# Antibody Fv variants against a pathogenicity island protein

The Fv covered a surface of helices and loops on its target, a pathogenicity island protein. The patch was largely polar, with arginines and lysines set among several asparagines. Structures and binding effects alike were computed, not measured, and may be mistaken.

Target sequence: MTITIEKELTNDHIRVLNVLRNTKHEIITKQNIFNQLNVEFNRNNDRWLRNTINSLVVDYGYPIGYSYKKDARGYFMVKSEEQKELALRSIKRHIEGSLKRYEALKKTEI

Starting Fv: VH: QVQLQESGPGLVKPSQTLSLTCSFSGFSFTNLEIAVGWIRQPSGKGLEWLAYIYANDVKAYNPSLKSRLTISKDTSKNQVSLKITSVTAADTAVYFCARRYKAAAKYWGQGTLVTVSS VL: DIQMTQSTSSLSASVGDRVTITCRASQRNDYNIAWYQQKPGKAVKLLIYYADDLESGVPSRFSGSGSGTDYTLTISSLQQEDFATYFCQQEFDAIYTFGQGTKLEIK

Modelled complex:
Amino acid sequence: MTITIEKELTNDHIRVLNVLRNTKHEIITKQNIFNQLNVEFNRNNDRWLRNTINSLVVDYGYPIGYSYKKDARGYFMVKSEEQKELALRSIKRHIEGSLKRYEALKKTEI
Amino acid sequence: QVQLQESGPGLVKPSQTLSLTCSFSGFSFTNLEIAVGWIRQPSGKGLEWLAYIYANDVKAYNPSLKSRLTISKDTSKNQVSLKITSVTAADTAVYFCARRYKAAAKYWGQGTLVTVSS
Amino acid sequence: DIQMTQSTSSLSASVGDRVTITCRASQRNDYNIAWYQQKPGKAVKLLIYYADDLESGVPSRFSGSGSGTDYTLTISSLQQEDFATYFCQQEFDAIYTFGQGTKLEIK
């Protein structure tokens, strides 16, 4: 399936994708990504990175996951079913958190 | 076994377009970490990277030459092609096709000499 | 400006010598450094990737080292077949640059 080929990647997408493709690490840390881009590790650039990777997944279909494991935090290209499950677990955590907030607000009496 | 073979014109006149083709075999051009592309070497000089292309048509060009370069692929023929416009004597070189995995090229063709001369 | 500097253009050595060849990257690179061997009439051969990982089939007398901007290829005991030209390469931000090459000649 080549649906994502219809959209041109931006320069930001290409730069981040290049780092993820070329890394020797199974899971690459945010700090390592910033080092390979010669970009300062700060709050604004962290948001930029998260938004860029989210777009790579959602808009272009690249299989990029995130690991929250204590000893292996970071991004990875999904190449196996085990890695896919790890990536999906990370996303599920965010969905569940948002649902909890939604349910709490829904119960609020004004 | 991975094999790469370059095909080129041998001789090109100045101001014309240089066209090169790399025919390859022994691997599936579907892995998003693999790229195929071109590196050249003028006689007695160093190596200069020109361009790489991925299976999903994402491309990278040497920025000093980008305005003159076009890389393309034909997946059905297992071929990658390079065009260099407006050639001069400075484009005289041996042209290598290479397959890159991540940041390093393990497989290289034998190279094809292209001479730019009147 | 993304460059790889390999300032030694030629080097003379004898069989059995320990040989080092050095490259400098224009900016810090953690691991996307490779070393290649080129002999006339032969395909270019990858020796080292990720700065210090030995490519399959390459003799263990070859090793890579370095970090930041400075990288070194070492041949621990030079053999007759090791006389060739050696190039370093970096990848940084999708740009691939080679050092100028070091021709290793018999003394």

HC and LC mark the binder's heavy and light chains. Numbering is sequential along each chain shown.

## 1. HC Y54F and LC N29P

HC Y54 lay against target R21, while LC N29 grazed target Q36. Summary for the pair: a large predicted setback from the starting Fv.

No reliable binding pose emerged. Proline may have distorted CDR-L1 by restricting its backbone, though this mutant did not separate the two replacements.

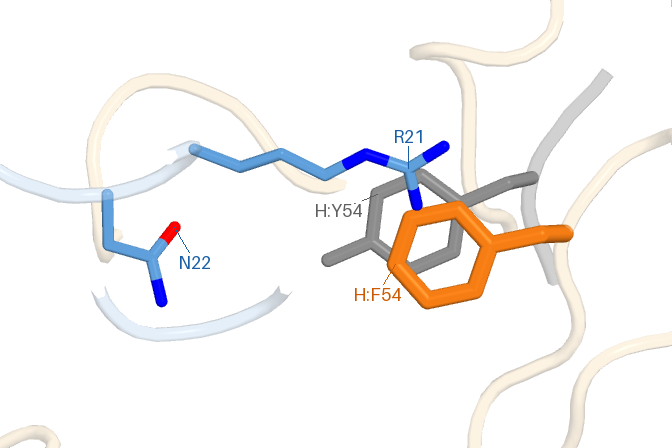
HC Y54F beside target R21 and N22, with the old side chain gray, the new one orange and target residues blue. The close-ups each come from a single predicted structure, whose polar contacts are dashed; the text follows the consensus of the predictions, so the two can differ.

## 2. HC R100N and LC F92Q

HC R100 hydrogen-bonded to target N22, and LC F92 rested on target Q36 and N38. With both replacements logged, predicted affinity worsened sharply.

The Fv could not be placed with confidence. Asparagine is much shorter than arginine and may have failed to reach target N22.

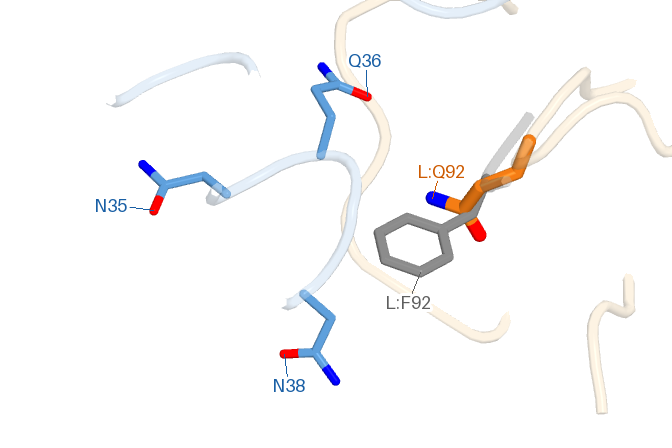
LC F92Q with target N35, Q36 and N38.

## 3. HC E33D and LC Y50E

HC E33 formed a salt bridge with target K79. LC Y50 hydrogen-bonded to the backbone of target N22 and T23 and lay against T23 and K24. When these replacements entered the parent sequence, modelled binding declined steeply.

The pose was uncertain. A plausible cause was the loss of tyrosine, which supplied both a flat packing surface and a well-placed hydroxyl.

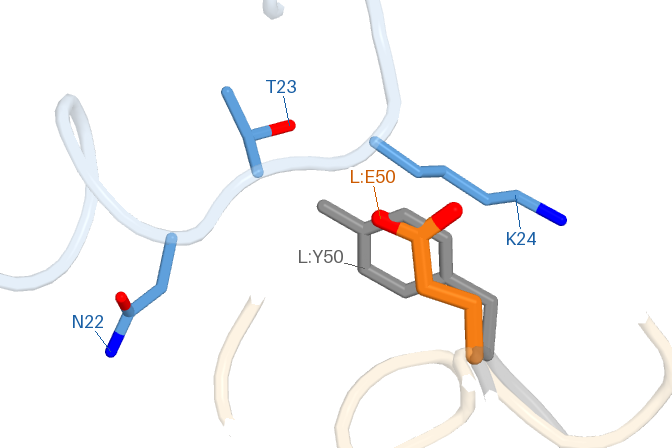
LC Y50E overlaid on the parent's pose, near target N22, T23 and K24.

## 4. LC N32S and LC E91S

LC N32 brushed target N22 and Q36, and LC E91 hydrogen-bonded to target N18 and N22. Summary for the two serines: a predicted setback.

No dependable contacts could be read. Serine was probably too short to bridge the two target asparagines as glutamate had.

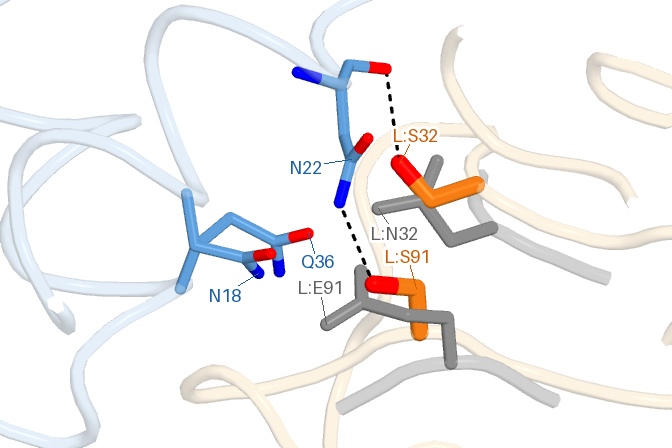
LC E91S and LC N32S with target N18, N22 and Q36.

## 5. HC N56F and LC A94L

HC N56 made a hydrogen bond to target Y62, and LC A94 sat against target N18. The mutant was logged with much worse predicted affinity.

Its binding geometry was unresolved. Both replacements put larger, nonpolar side chains by polar target groups, which may have caused crowding, and phenylalanine could not replace the amide's hydrogen bond.

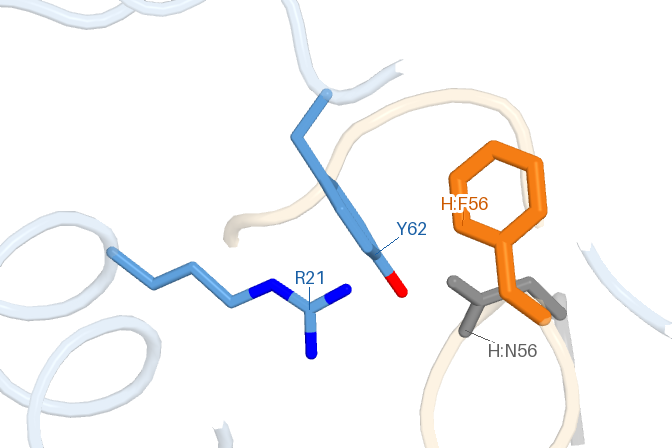
HC N56F overlaid on the parent's pose, near target R21 and Y62.

## 6. HC Y54W and HC K102Q

HC Y54 contacted target R21, while HC K102 sat near another positive charge, target K79. When both replacements were introduced, computed binding fell heavily.

No convincing pose was found. Removing a likely repulsion was evidently not enough: tryptophan may have been too bulky, or the lysine may have supported CDR-H3 in a way its contacts did not reveal.

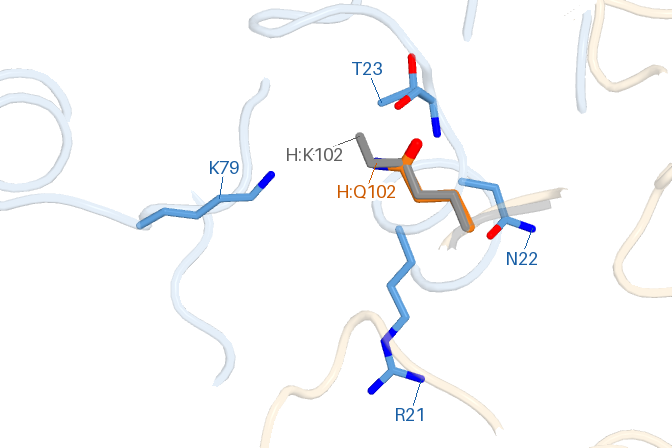
HC K102Q overlaid on the parent's pose, with target R21, N22, T23 and K79.

## 7. HC A60L and LC F92Q

The parent sequence was still the starting Fv, where HC A60 had no lasting target contact and LC F92 leaned on target Q36 and N38. Summary for this mutant: a predicted improvement. Both replacements were carried forward.

HC L60 just reached target I14, and LC Q92 lightly touched target N35 and Q36. Leucine beside isoleucine and an amide among amides were reasonable matches, but such faint contacts hardly explained the gain. The tolerance of LC F92Q here pointed to HC R100N as the likelier problem in mutant 2.

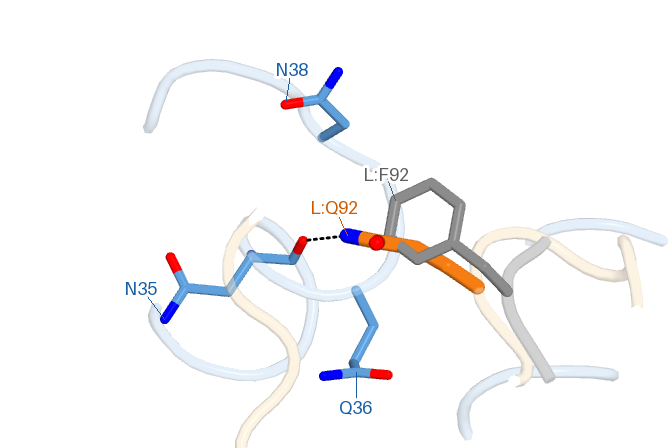
LC F92Q beside target N35, Q36 and N38.

## 8. HC N56Q and HC K102V

HC N56 hydrogen-bonded to target Y62, and HC K102 remained close to target K79. Once the pair was logged, expected affinity was far below that of the new parent sequence.

The complex had no trustworthy pose. Glutamine's extra methylene may have misplaced the amide, or β-branched valine may have reshaped CDR-H3.

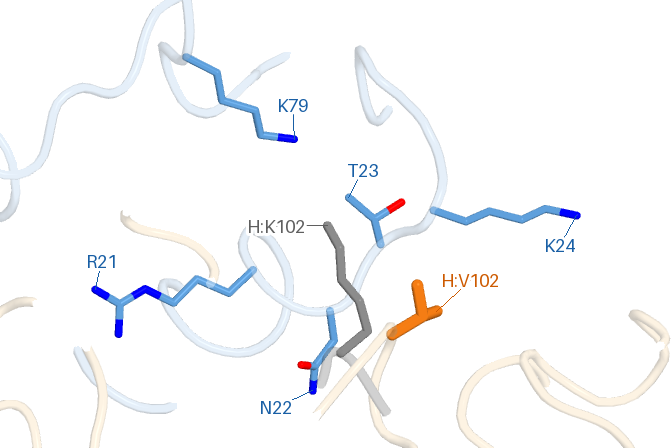
HC K102V with target R21 through K24 and K79.

## 9. HC K102E and LC A94H

These replacements reversed the charge of HC K102, near target K79, and enlarged LC A94, which touched target N18. When they entered the parent sequence, predicted binding declined sharply.

Without a reliable pose, there was no evidence of a new salt bridge. Histidine may have crowded target N18, as leucine might have in mutant 5. However, every mutant altering HC K102 had also fared badly, so either position could have been responsible.

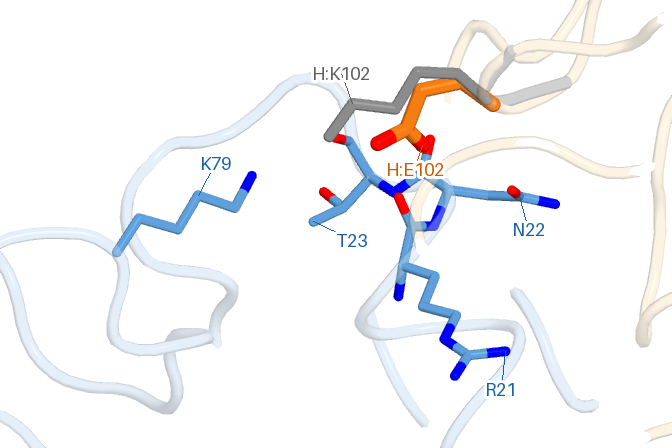
HC K102E overlaid on the parent's pose, near target R21, N22, T23 and K79.

## 10. HC A35G and HC N56D

HC A35 made no persistent target contact, and HC N56 held its hydrogen bond to target Y62. Summary for the pair: a large predicted improvement. The mutant became the parent sequence.

HC D56 kept that bond, packed against target Y62 and added a salt bridge to target R21. Aspartate is about the size of asparagine, so it probably supplied a complementary charge without crowding. HC G35 stayed off the target, although an indirect contribution remained possible. Elsewhere, LC Q27 gained a hydrogen bond to target N38, and HC V58 left target L9.

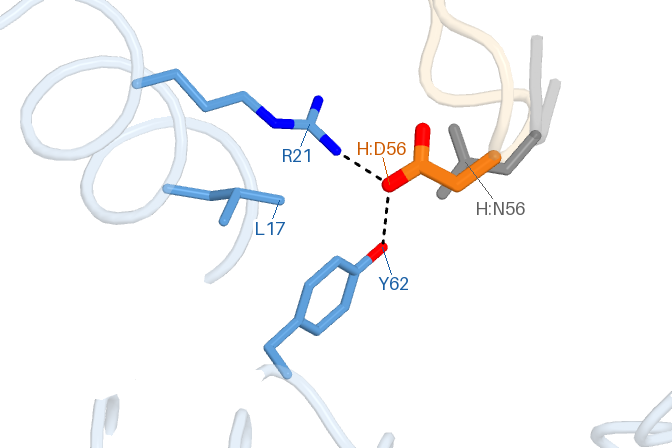
HC N56D with target L17, R21 and Y62.

## 11. HC Y54F and LC D93R

HC Y54 rested on target R21, and LC D93 formed a salt bridge with target R15. With the replacements logged, predicted affinity was roughly maintained, and the parent sequence was kept.

HC F54 still lay against target R21. LC R93 lost the salt bridge but settled against target L37 and N38, while LC D30 gained a hydrogen bond to target Q36. These contacts may have offset the loss.

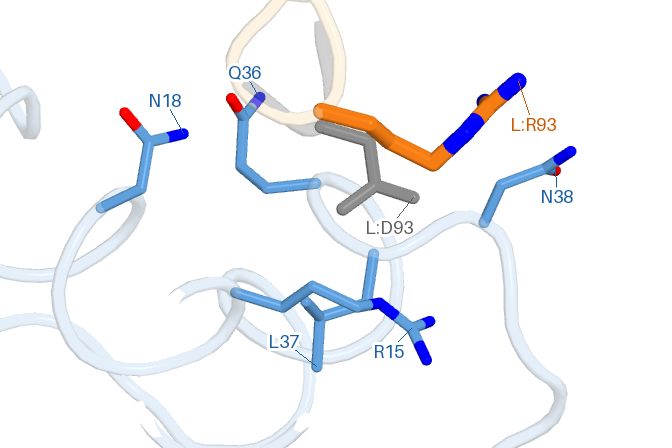
LC D93R with target R15, N18, Q36, L37 and N38.

## 12. HC E33G and HC D57N

HC E33 was salt-bridged to target K79, whereas HC D57 had no stable target partner. When both acids were replaced, modelled binding held about steady. Neither replacement was retained.

Neither new residue engaged the target consistently. The bridge to target K79 therefore seemed to contribute little, as is common for solvent-exposed charge pairs.

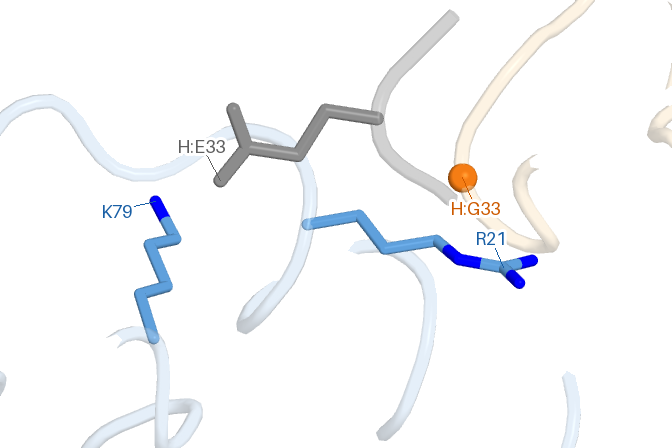
HC E33G near target R21 and K79.

## 13. HC L32R and LC Y31F

HC L32 hydrogen-bonded through its backbone to target R21. LC Y31 hydrogen-bonded to target T23 and lay across T23, K24, H25 and Q36. Summary for this mutant: a predicted improvement. Both replacements joined the parent sequence.

HC R32 kept the backbone bond, added hydrogen bonds to the backbone of target Y60 and G61, and rested on Y62. Arginine's reach and multiple donors probably suited that backbone. LC F31 retained packing with target K24 and H25 only.

Elsewhere, HC E33 formed a salt bridge with target R21, and LC D30 bonded to and packed against target H25. Hydrogen bonds from LC Q27 to target N38 and from LC N32 to target Q36 disappeared. The gain could not be assigned to either replacement alone.

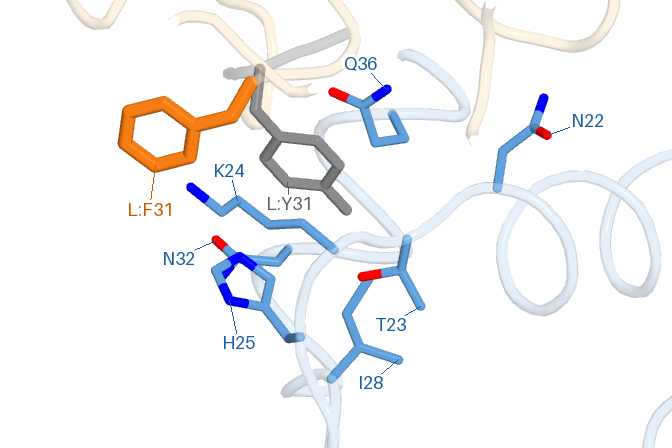
LC Y31F among target residues including T23, K24, H25 and Q36.

## 14. LC N32P and LC D93S

LC N32 sat against target N22. LC D93 had a salt bridge to target R15, a backbone-to-backbone hydrogen bond with Q36 and contact with L37. The pair was logged with far worse computed affinity and was dropped.

LC P32 only skimmed target Q36, while LC S93 hydrogen-bonded to and touched target R15. The heavy chain's contacts shifted too: HC R100 lost its bond to target N22, HC R32 lost its bond to target Y60, and HC E33 switched from target R21 to K79. Since mutant 11 had tolerated losing LC D93, proline was the likelier cause, perhaps by disturbing the fit around target N22.

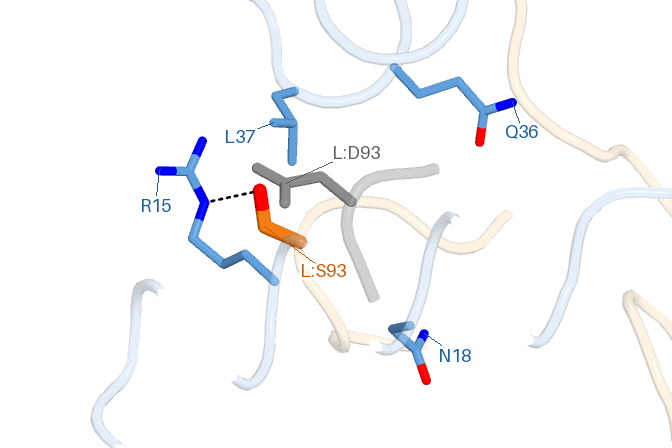
LC D93S with target R15, N18, Q36 and L37.

## 15. HC Y54F and LC D52E

HC Y54 lay against target R21, and LC D52 formed a salt bridge with target K24. When these replacements entered the parent sequence, predicted binding changed little, and neither was kept.

HC F54 preserved the packing, again suggesting that the hydroxyl was dispensable and that LC N29P had been the liability in mutant 1. LC E52 made only glancing contact with target K24, so that salt bridge appeared minor.

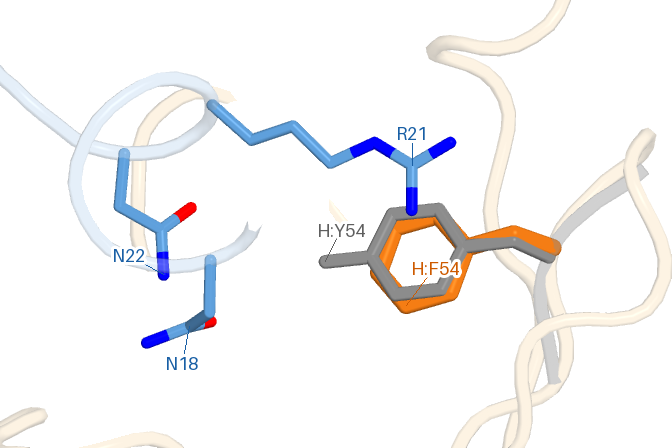
HC Y54F with target N18, R21 and N22.

## Best design and interface preferences

Mutant 13 was the best overall, with a confidently modelled interface and far better predicted binding than the start. It carried HC L32R, A35G, N56D and A60L, together with LC Y31F and F92Q.

Final Fv: VH: QVQLQESGPGLVKPSQTLSLTCSFSGFSFTNREIGVGWIRQPSGKGLEWLAYIYADDVKLYNPSLKSRLTISKDTSKNQVSLKITSVTAADTAVYFCARRYKAAAKYWGQGTLVTVSS VL: DIQMTQSTSSLSASVGDRVTITCRASQRNDFNIAWYQQKPGKAVKLLIYYADDLESGVPSRFSGSGSGTDYTLTISSLQQEDFATYFCQQEQDAIYTFGQGTKLEIK

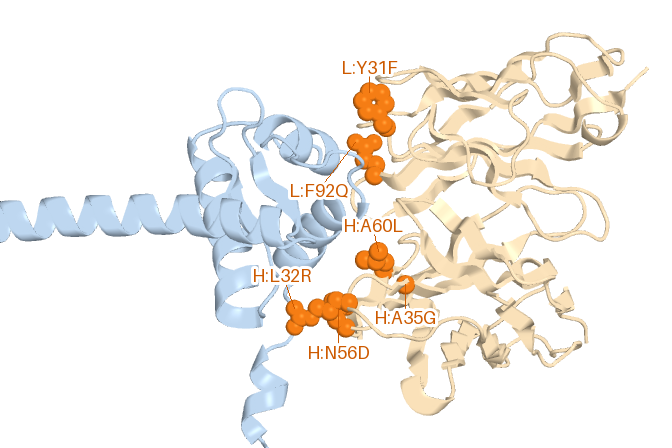
The final complex, with the target pale blue, the binder pale orange and side chains that differ from the start as orange spheres.

Because replacements came in pairs, preferences at single positions remained inferences. Around target R21 and Y60 to Y62, the predictions favored a short acid at HC 56, arginine at HC 32, and tyrosine or phenylalanine at HC 54. Around target N18 and N22, they favored keeping the hydrogen bonds of HC R100, LC Y50 and LC E91, with a small side chain at LC 94. LC Y96 also bonded to target N22 but was never varied. Phenylalanine at LC 31 suited target K24 and H25, and glutamine at LC 92 suited target N35 and Q36.

Salt bridges to target K79, R15 and K24 appeared dispensable. The predictions argued against proline at LC 29 or 32, extra bulk at HC 54, HC 56 or LC 94, and shortening the side chains that reached target N22. They also gave no support to replacing HC K102, despite the like charge near it in the starting complex.